Student: The target is a cyanobacterial antitoxin VbhA domain-containing protein: MSGKDVRESSQNANSQDAAELEKLKARVDRAIVDARLSREERDDIMRRIYADGRVSVEECEVLRLLQNKIWEGEIQID

The starting antibody Fv is: VH: QVQLQQPGAELVQPGTSVRLSCKASGYTFTEFEMHWVKQRPGQGLEWIGEIVPLAGITNYNEKFKTKATLTVDKSSSTAYMQLSSLTSEDSAVYYCTRPREGTRALKYWGQGTLVTVSA VL: DIQMTQSPASLSASVGETVTITCRASGNIKKNLAWYQQKQGKSPQLLVYNADNLEDGVPSRFSGSESGTQYSLKINSLQPEDFGSYYCQHYYNLVITFGSGTKLELK

Here is the predicted structure of the unmutated complex.
Amino acid sequence: MSGKDVRESSQNANSQDAAELEKLKARVDRAIVDARLSREERDDIMRRIYADGRVSVEECEVLRLLQNKIWEGEIQID
Amino acid sequence: QVQLQQPGAELVQPGTSVRLSCKASGYTFTEFEMHWVKQRPGQGLEWIGEIVPLAGITNYNEKFKTKATLTVDKSSSTAYMQLSSLTSEDSAVYYCTRPREGTRALKYWGQGTLVTVSA
Amino acid sequence: DIQMTQSPASLSASVGETVTITCRASGNIKKNLAWYQQKQGKSPQLLVYNADNLEDGVPSRFSGSESGTQYSLKINSLQPEDFGSYYCQHYYNLVITFGSGTKLELK
Repeated sequence: MSGKDVRESSQNANSQDAAELEKLKARVDRAIVDARLSREERDDIMRRIYADGRVSVEECEVLRLLQNKIWEGEIQID
Repeated sequence: QVQLQQPGAELVQPGTSVRLSCKASGYTFTEFEMHWVKQRPGQGLEWIGEIVPLAGITNYNEKFKTKATLTVDKSSSTAYMQLSSLTSEDSAVYYCTRPREGTRALKYWGQGTLVTVSA
Repeated sequence: DIQMTQSPASLSASVGETVTITCRASGNIKKNLAWYQQKQGKSPQLLVYNADNLEDGVPSRFSGSESGTQYSLKINSLQPEDFGSYYCQHYYNLVITFGSGTKLELK
């Protein structure tokens, strides 16, 4: 684990980031279950992932999962 | 310290392809998106697209979807853009650019590669 | 897609004047807007991000603001080195859009 100052600063930012990531995962999971995703909701998911100019390892996993499901036809964009 | 290095110029023939390079240094290449921007002489800026280097995930301006292909080589910290089926409309300066931390405002810019498609 | 309408297309001004350049977004971009300066033959340089945050090293005579969907770049007390082209750019949606540009020329 990192040092105290780094940990406390990282933990505050990580808690907000972790909560946002969990919301993104839940939205993608719902789309997989529904086999459908509106174009507006897809665009909002993408916007939130890209918003800060960087894409984390975890967000890359969410993006790849979503793109693969759409490409394979398991999620229909409407 | 962030630097994006591009070749200064490319002279190419119509109907061929060219691959433009953008070598990044001074930061962790896989942590930030890389964007590409076109500027024809005396004209404005057009966003071509972006690539997430970690996963190779791309997003394109619809205008450029069949013209440009973005790739990366993570081992050399280099982004590439291939332009296909070149015409005189492709003669322009092409920039690679990276966002500042915290937004997608484009803070770091290469010096640009001038592509000239001979008539 | 959200369009950016930038005005004016060109502007002539004297050293010491105050000028304002505007961009109107066709939808709500929630302050996800940047301003760039580009001098002849050079790469664009970021001036302002998130509508009103001045990038490090940019003189304080530059400022950004917004009202609704209209965004403005103001240059107080214009200096000789401020001539060149200015572009707005939104990054609210995945697709980035630049304004058409404003050429600022010495009168």

Tutor: All structures and binding changes here are computed predictions, unconfirmed by measurement.

Student: Numbering sequentially along each chain, would a variant with VH I57F, VH N59S and VL L94I be preferred over the start?

Tutor: No, the start is predicted to bind far better. There, VH Ile57 rests on target Leu63, VH Asn59 hydrogen-bonds to target Tyr50, and VL Leu94 touches target Met46 and Tyr50. The variant has no reliable pose, and no single substitution can be blamed.

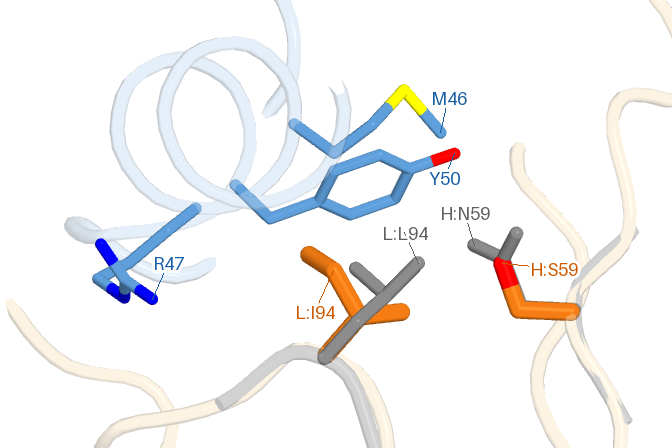
VL L94I and VH N59S are overlaid on the earlier pose, with old side chains gray, new ones orange, and target Met46, Arg47 and Tyr50 blue. Here and below, any dashes link polar atoms that lie close in one sampled model; the description keeps to bonds found in a majority of the models.

Student: How would you summarise the effect of VH A55W, VH R100H and VL N93W?

Tutor: Greatly reduced predicted binding. Originally, VH Ala55 touches target Cys60 and has a backbone hydrogen bond with Arg64, VH Arg100 grazes target Asp52, and VL Asn93 hydrogen-bonds to target Arg47. The tryptophans may crowd the interface, but their contacts are unknown.

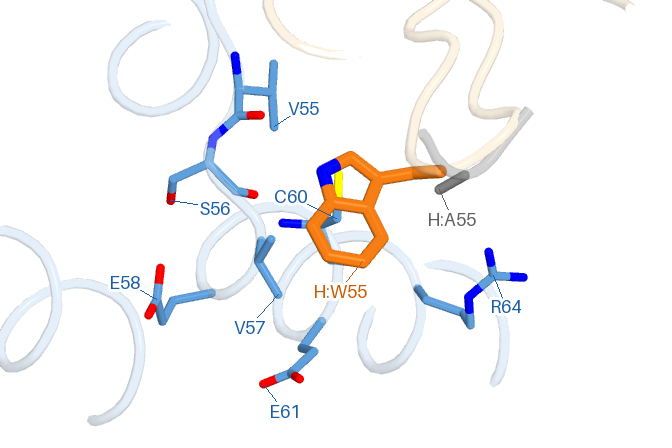
VH A55W is overlaid on the earlier pose near target Val57, Cys60 and Arg64.

Student: Could VL Y92D cost the binder some grip?

Tutor: Yes, the modelled grip loosens sharply. VL Tyr92 lies against target Arg47 and shares a backbone hydrogen bond with it. Aspartate might seem a natural partner for arginine, but no dependable pose emerges. Perhaps charge cannot replace the ring's shape.

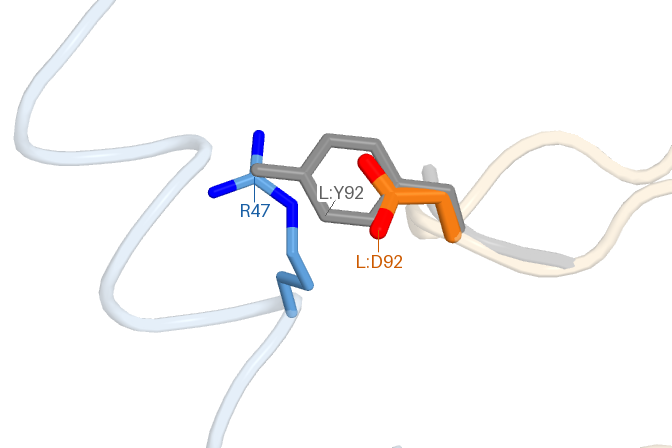
VL Y92D is overlaid on the earlier pose beside target Arg47.

Student: Would VH L54W count as affinity maturation?

Tutor: No, predicted affinity erodes badly. VH Leu54, in CDR-H2, nestles against Val57 and Cys60 on a target helix. Tryptophan is also hydrophobic but may be too bulky for this patch; the variant cannot be placed with confidence.

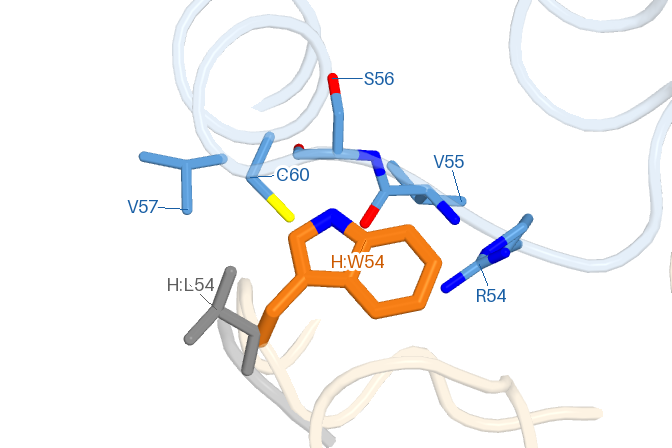
VH L54W is overlaid on the earlier pose near target Val57 and Cys60.

Student: Is VH R104Y likely to reinforce the interaction?

Tutor: No, it is expected to undermine it severely. VH Arg104, in CDR-H3, lies against target Tyr50 and Ala51. A rigid ring may not fit where the flexible arginine does, though there is no trustworthy pose to check.

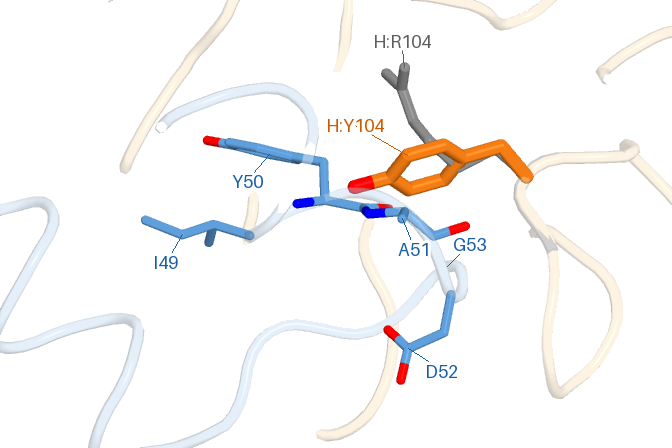
VH R104Y is overlaid on the earlier pose near target Tyr50 and Ala51.

Student: What is your verdict on VH F32L, VH E101T and VL Y92R?

Tutor: Unfavourable; predicted binding falls steeply. Target Arg54 loses both the VH Phe32 ring beside it and its salt-bridge partner VH Glu101, while VL Arg92 could repel target Arg47. With the pose uncertain and the substitutions combined, the cause stays open.

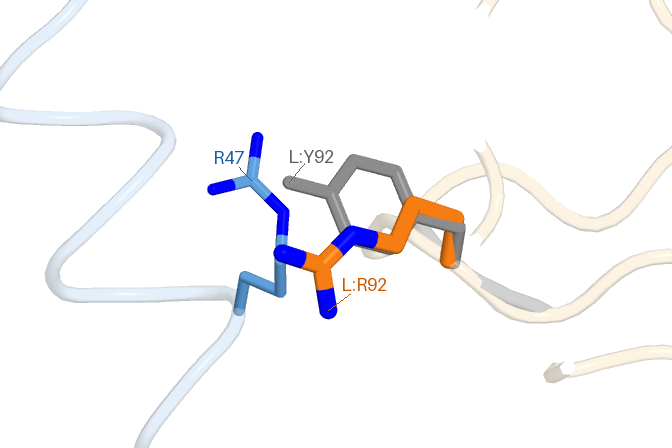
VL Y92R is overlaid on the earlier pose beside target Arg47.

Student: Would VH N59M be preferred over the best design so far?

Tutor: No, that design, still the start, is predicted to bind far better. Methionine cannot reproduce the hydrogen bond from VH Asn59 to target Tyr50, but its extra length could equally be the trouble. No reliable pose settles it.

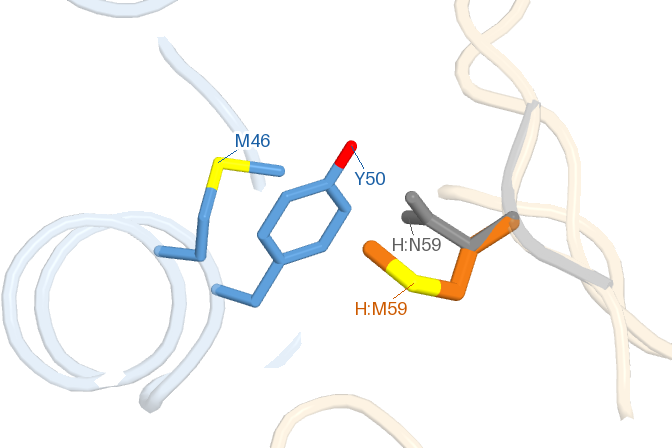
VH N59M is overlaid on the earlier pose near target Met46 and Tyr50.

Student: What is the binding consequence of VH E33L?

Tutor: Greatly enhanced predicted binding, so it is carried forward. VH Glu33, in CDR-H1, sits against target Tyr50 and Gly53 without a salt bridge. Leucine keeps those contacts, reaches target Val55 and adds a backbone hydrogen bond with Gly53. Further backbone bonds join VH Glu31 to target Val55 and VH Thr103 to target Gly53, and VH Ile57 meets target Gln67. A nonpolar side chain probably lets this target loop settle closer. VH Asn59 loses its hydrogen bond and VL Tyr92 its packing, so neither contact looks essential.

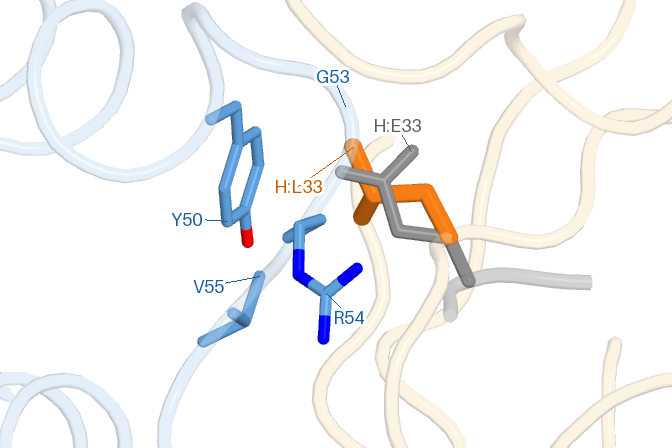
VH E33L is shown with target Tyr50, Gly53, Arg54 and Val55.

Student: Could adding VH F32Y cost some grip?

Tutor: No, the modelled grip stays about the same, and the substitution is not kept. Either ring lies against target Arg54, so the hydroxyl seems to add little here. Elsewhere, VH Ile57 slips off target Gln67.

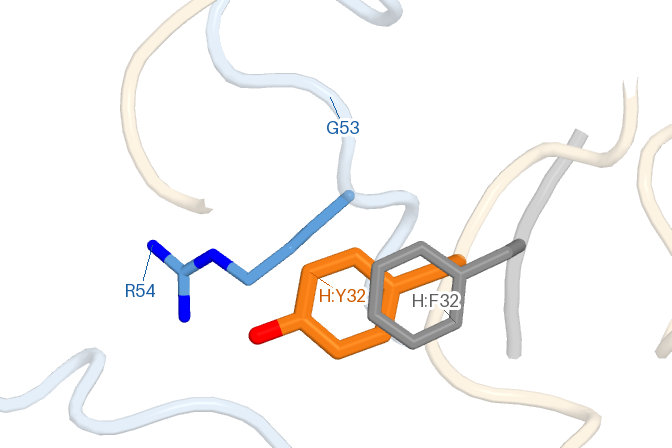
VH F32Y is shown with target Gly53 and Arg54.

Student: Would VH T103S, VH R104P and VL L94K mature affinity?

Tutor: No, predicted affinity drops sharply. Beforehand, VH Thr103 makes backbone bonds with target Asp52 and Gly53, VH Arg104 touches target Tyr50 and Ala51, and VL Leu94 touches target Asp43, Met46 and Tyr50. Proline may distort CDR-H3, and lysine may suit that largely nonpolar patch poorly, but the new arrangement is uncertain.

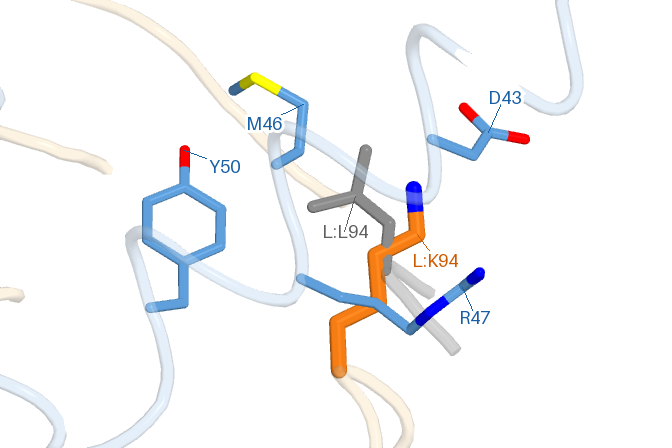
VL L94K is shown with target Asp43, Met46, Arg47 and Tyr50.

Student: Is VH G102N likely to strengthen the interaction?

Tutor: No, it is predicted to weaken it. The backbone bond to target Asp52 survives, and VL Tyr92 regains its packing on target Arg47. However, VH Thr103 loses its bond to target Gly53, VH Arg104 its packing on target Ala51, and VH Ile57 its contact with target Gln67. Glycine may allow a loop shape that serves its neighbours.

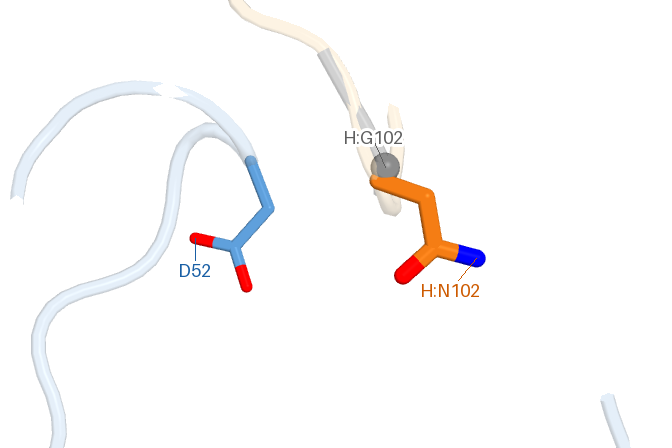
VH G102N is shown by target Asp52, with the old binder overlaid on the new pose.

Student: What verdict does VL K30Y get?

Tutor: Neutral; predicted binding is essentially flat, so lysine stays. Neither side chain at this CDR-L1 position makes lasting contact with the target, which probably explains it.

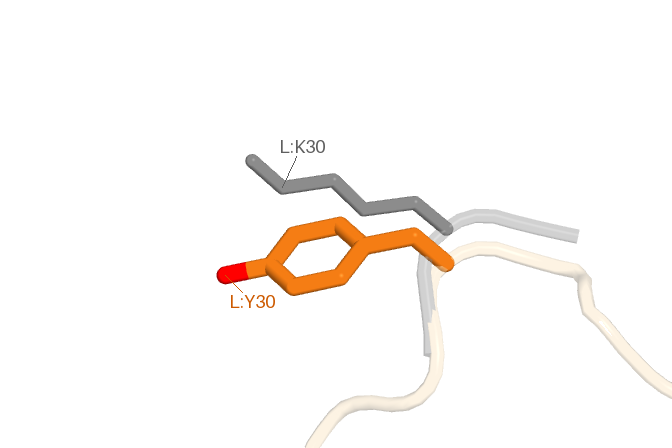
VL K30Y is shown, with no target residue near enough to draw.

Student: Would VH L33V be preferred over the best design so far?

Tutor: No, they are predicted to bind about equally, and leucine stays. Valine keeps the contact with target Tyr50 and the backbone bond to Gly53, but no longer packs against Gly53 or Val55. Among other shifts, VH Glu31 loses its bond to target Val55 while VH Asn59 regains its bond to target Tyr50, perhaps compensating.

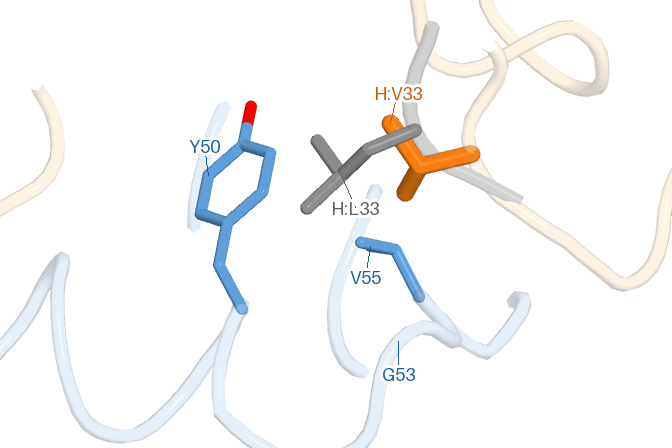
VH L33V is shown with target Tyr50, Gly53 and Val55.

Student: How would you summarise a round combining VH F32Y, E101G and K107E?

Tutor: Enhanced predicted binding, and all three are carried forward. VH Tyr32 keeps the ring contact with target Arg54 and now hydrogen-bonds to it. VH Gly101 gives up the salt bridge, only brushing target Asp52 and Arg54. VH position 107 has no steady target contact either way. VH Ala55 and Ile57 gain packing against target Arg64, while VH Thr103 loses its bond to target Gly53 and VH Arg104 its packing on target Ala51. Glycine may make room for tyrosine, which is neutral alone, but no single substitution can take the credit.

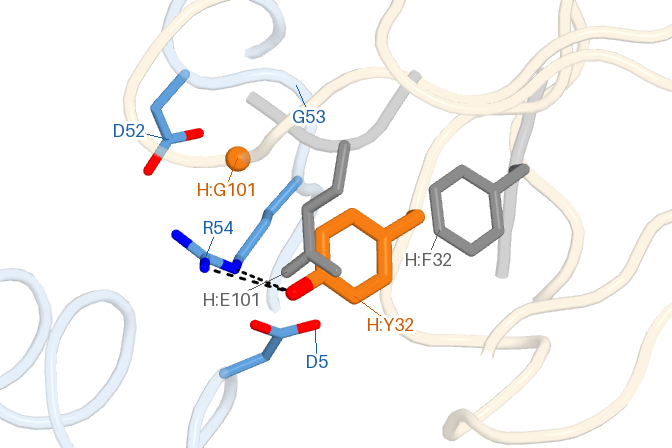
VH F32Y and E101G are shown with target Asp5, Asp52, Gly53 and Arg54.

Student: Could VH L54T cost this design some grip?

Tutor: Yes, the modelled grip loosens. VH Leu54 touches target Val57 and Cys60 and has a backbone bond with Arg64; threonine retains only Cys60. VH Glu31 also loses its bond to target Val55, among mixed shifts elsewhere. The smaller, more polar side chain probably covers this hydrophobic patch less well.

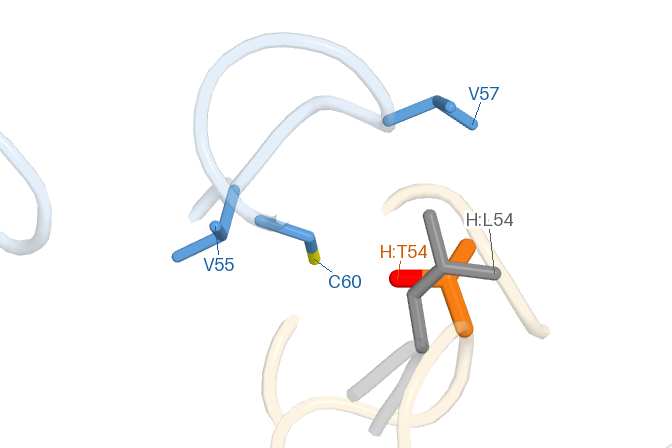
VH L54T is shown with target Val55, Val57 and Cys60.

Student: Would VH L33V mature affinity in this newer background?

Tutor: No, predicted affinity stays roughly flat, and leucine remains. Valine keeps its contacts with target Tyr50 and Gly53 but misses Val55. Backbone bonds from VH Glu31 and Leu54 disappear, while VH Asn59 bonds to target Tyr50 and VH Ile57 reaches target Cys60. Again, gains and losses appear to balance.

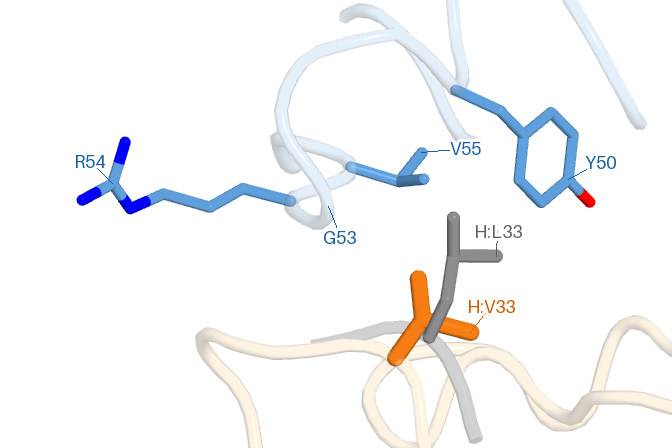
VH L33V is shown with target Tyr50, Gly53, Arg54 and Val55.

Student: Which design is best overall?

Tutor: The one with VH F32Y, E33L, E101G and K107E. It is predicted to bind far better than the start, with moderate confidence in its interface: VH: QVQLQQPGAELVQPGTSVRLSCKASGYTFTEYLMHWVKQRPGQGLEWIGEIVPLAGITNYNEKFKTKATLTVDKSSSTAYMQLSSLTSEDSAVYYCTRPRGGTRALEYWGQGTLVTVSA VL: DIQMTQSPASLSASVGETVTITCRASGNIKKNLAWYQQKQGKSPQLLVYNADNLEDGVPSRFSGSESGTQYSLKINSLQPEDFGSYYCQHYYNLVITFGSGTKLELK

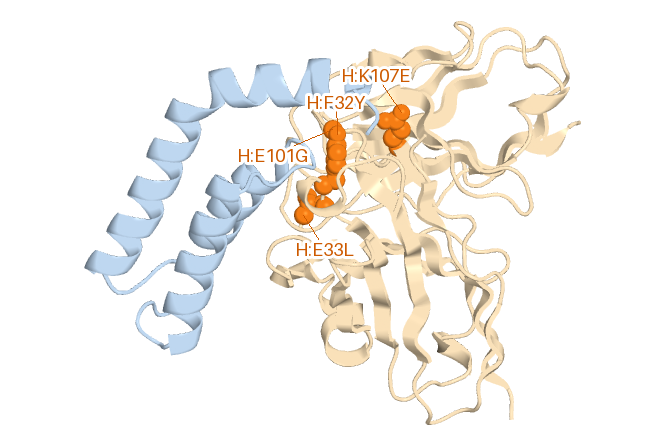
The final complex is shown with the target pale blue, the binder pale orange and side chains differing from the start as orange spheres.

Student: What does this target want from a binder?

Tutor: The predictions favor backbone pairing with the target loop from Asp52 to Val55, flanked by nonpolar packing. The clearest preference is for an aliphatic residue at VH 33 against target Tyr50, with leucine and valine about equal. In the best design, target Arg54 meets VH Glu31 and the aromatic VH Tyr32, which comes as a set with VH Gly101 and Glu107.

They also favor keeping VH Leu54 on target Val57 and Cys60, VH Gly102 beside target Asp52, and VH Asn59 and Arg104 around target Tyr50. VL Leu94 covers target Met46 and Tyr50, though it is never changed alone. The substitutions to avoid are tryptophan or threonine at VH 54, methionine at VH 59, asparagine at VH 102, tyrosine at VH 104 and aspartate at VL 92.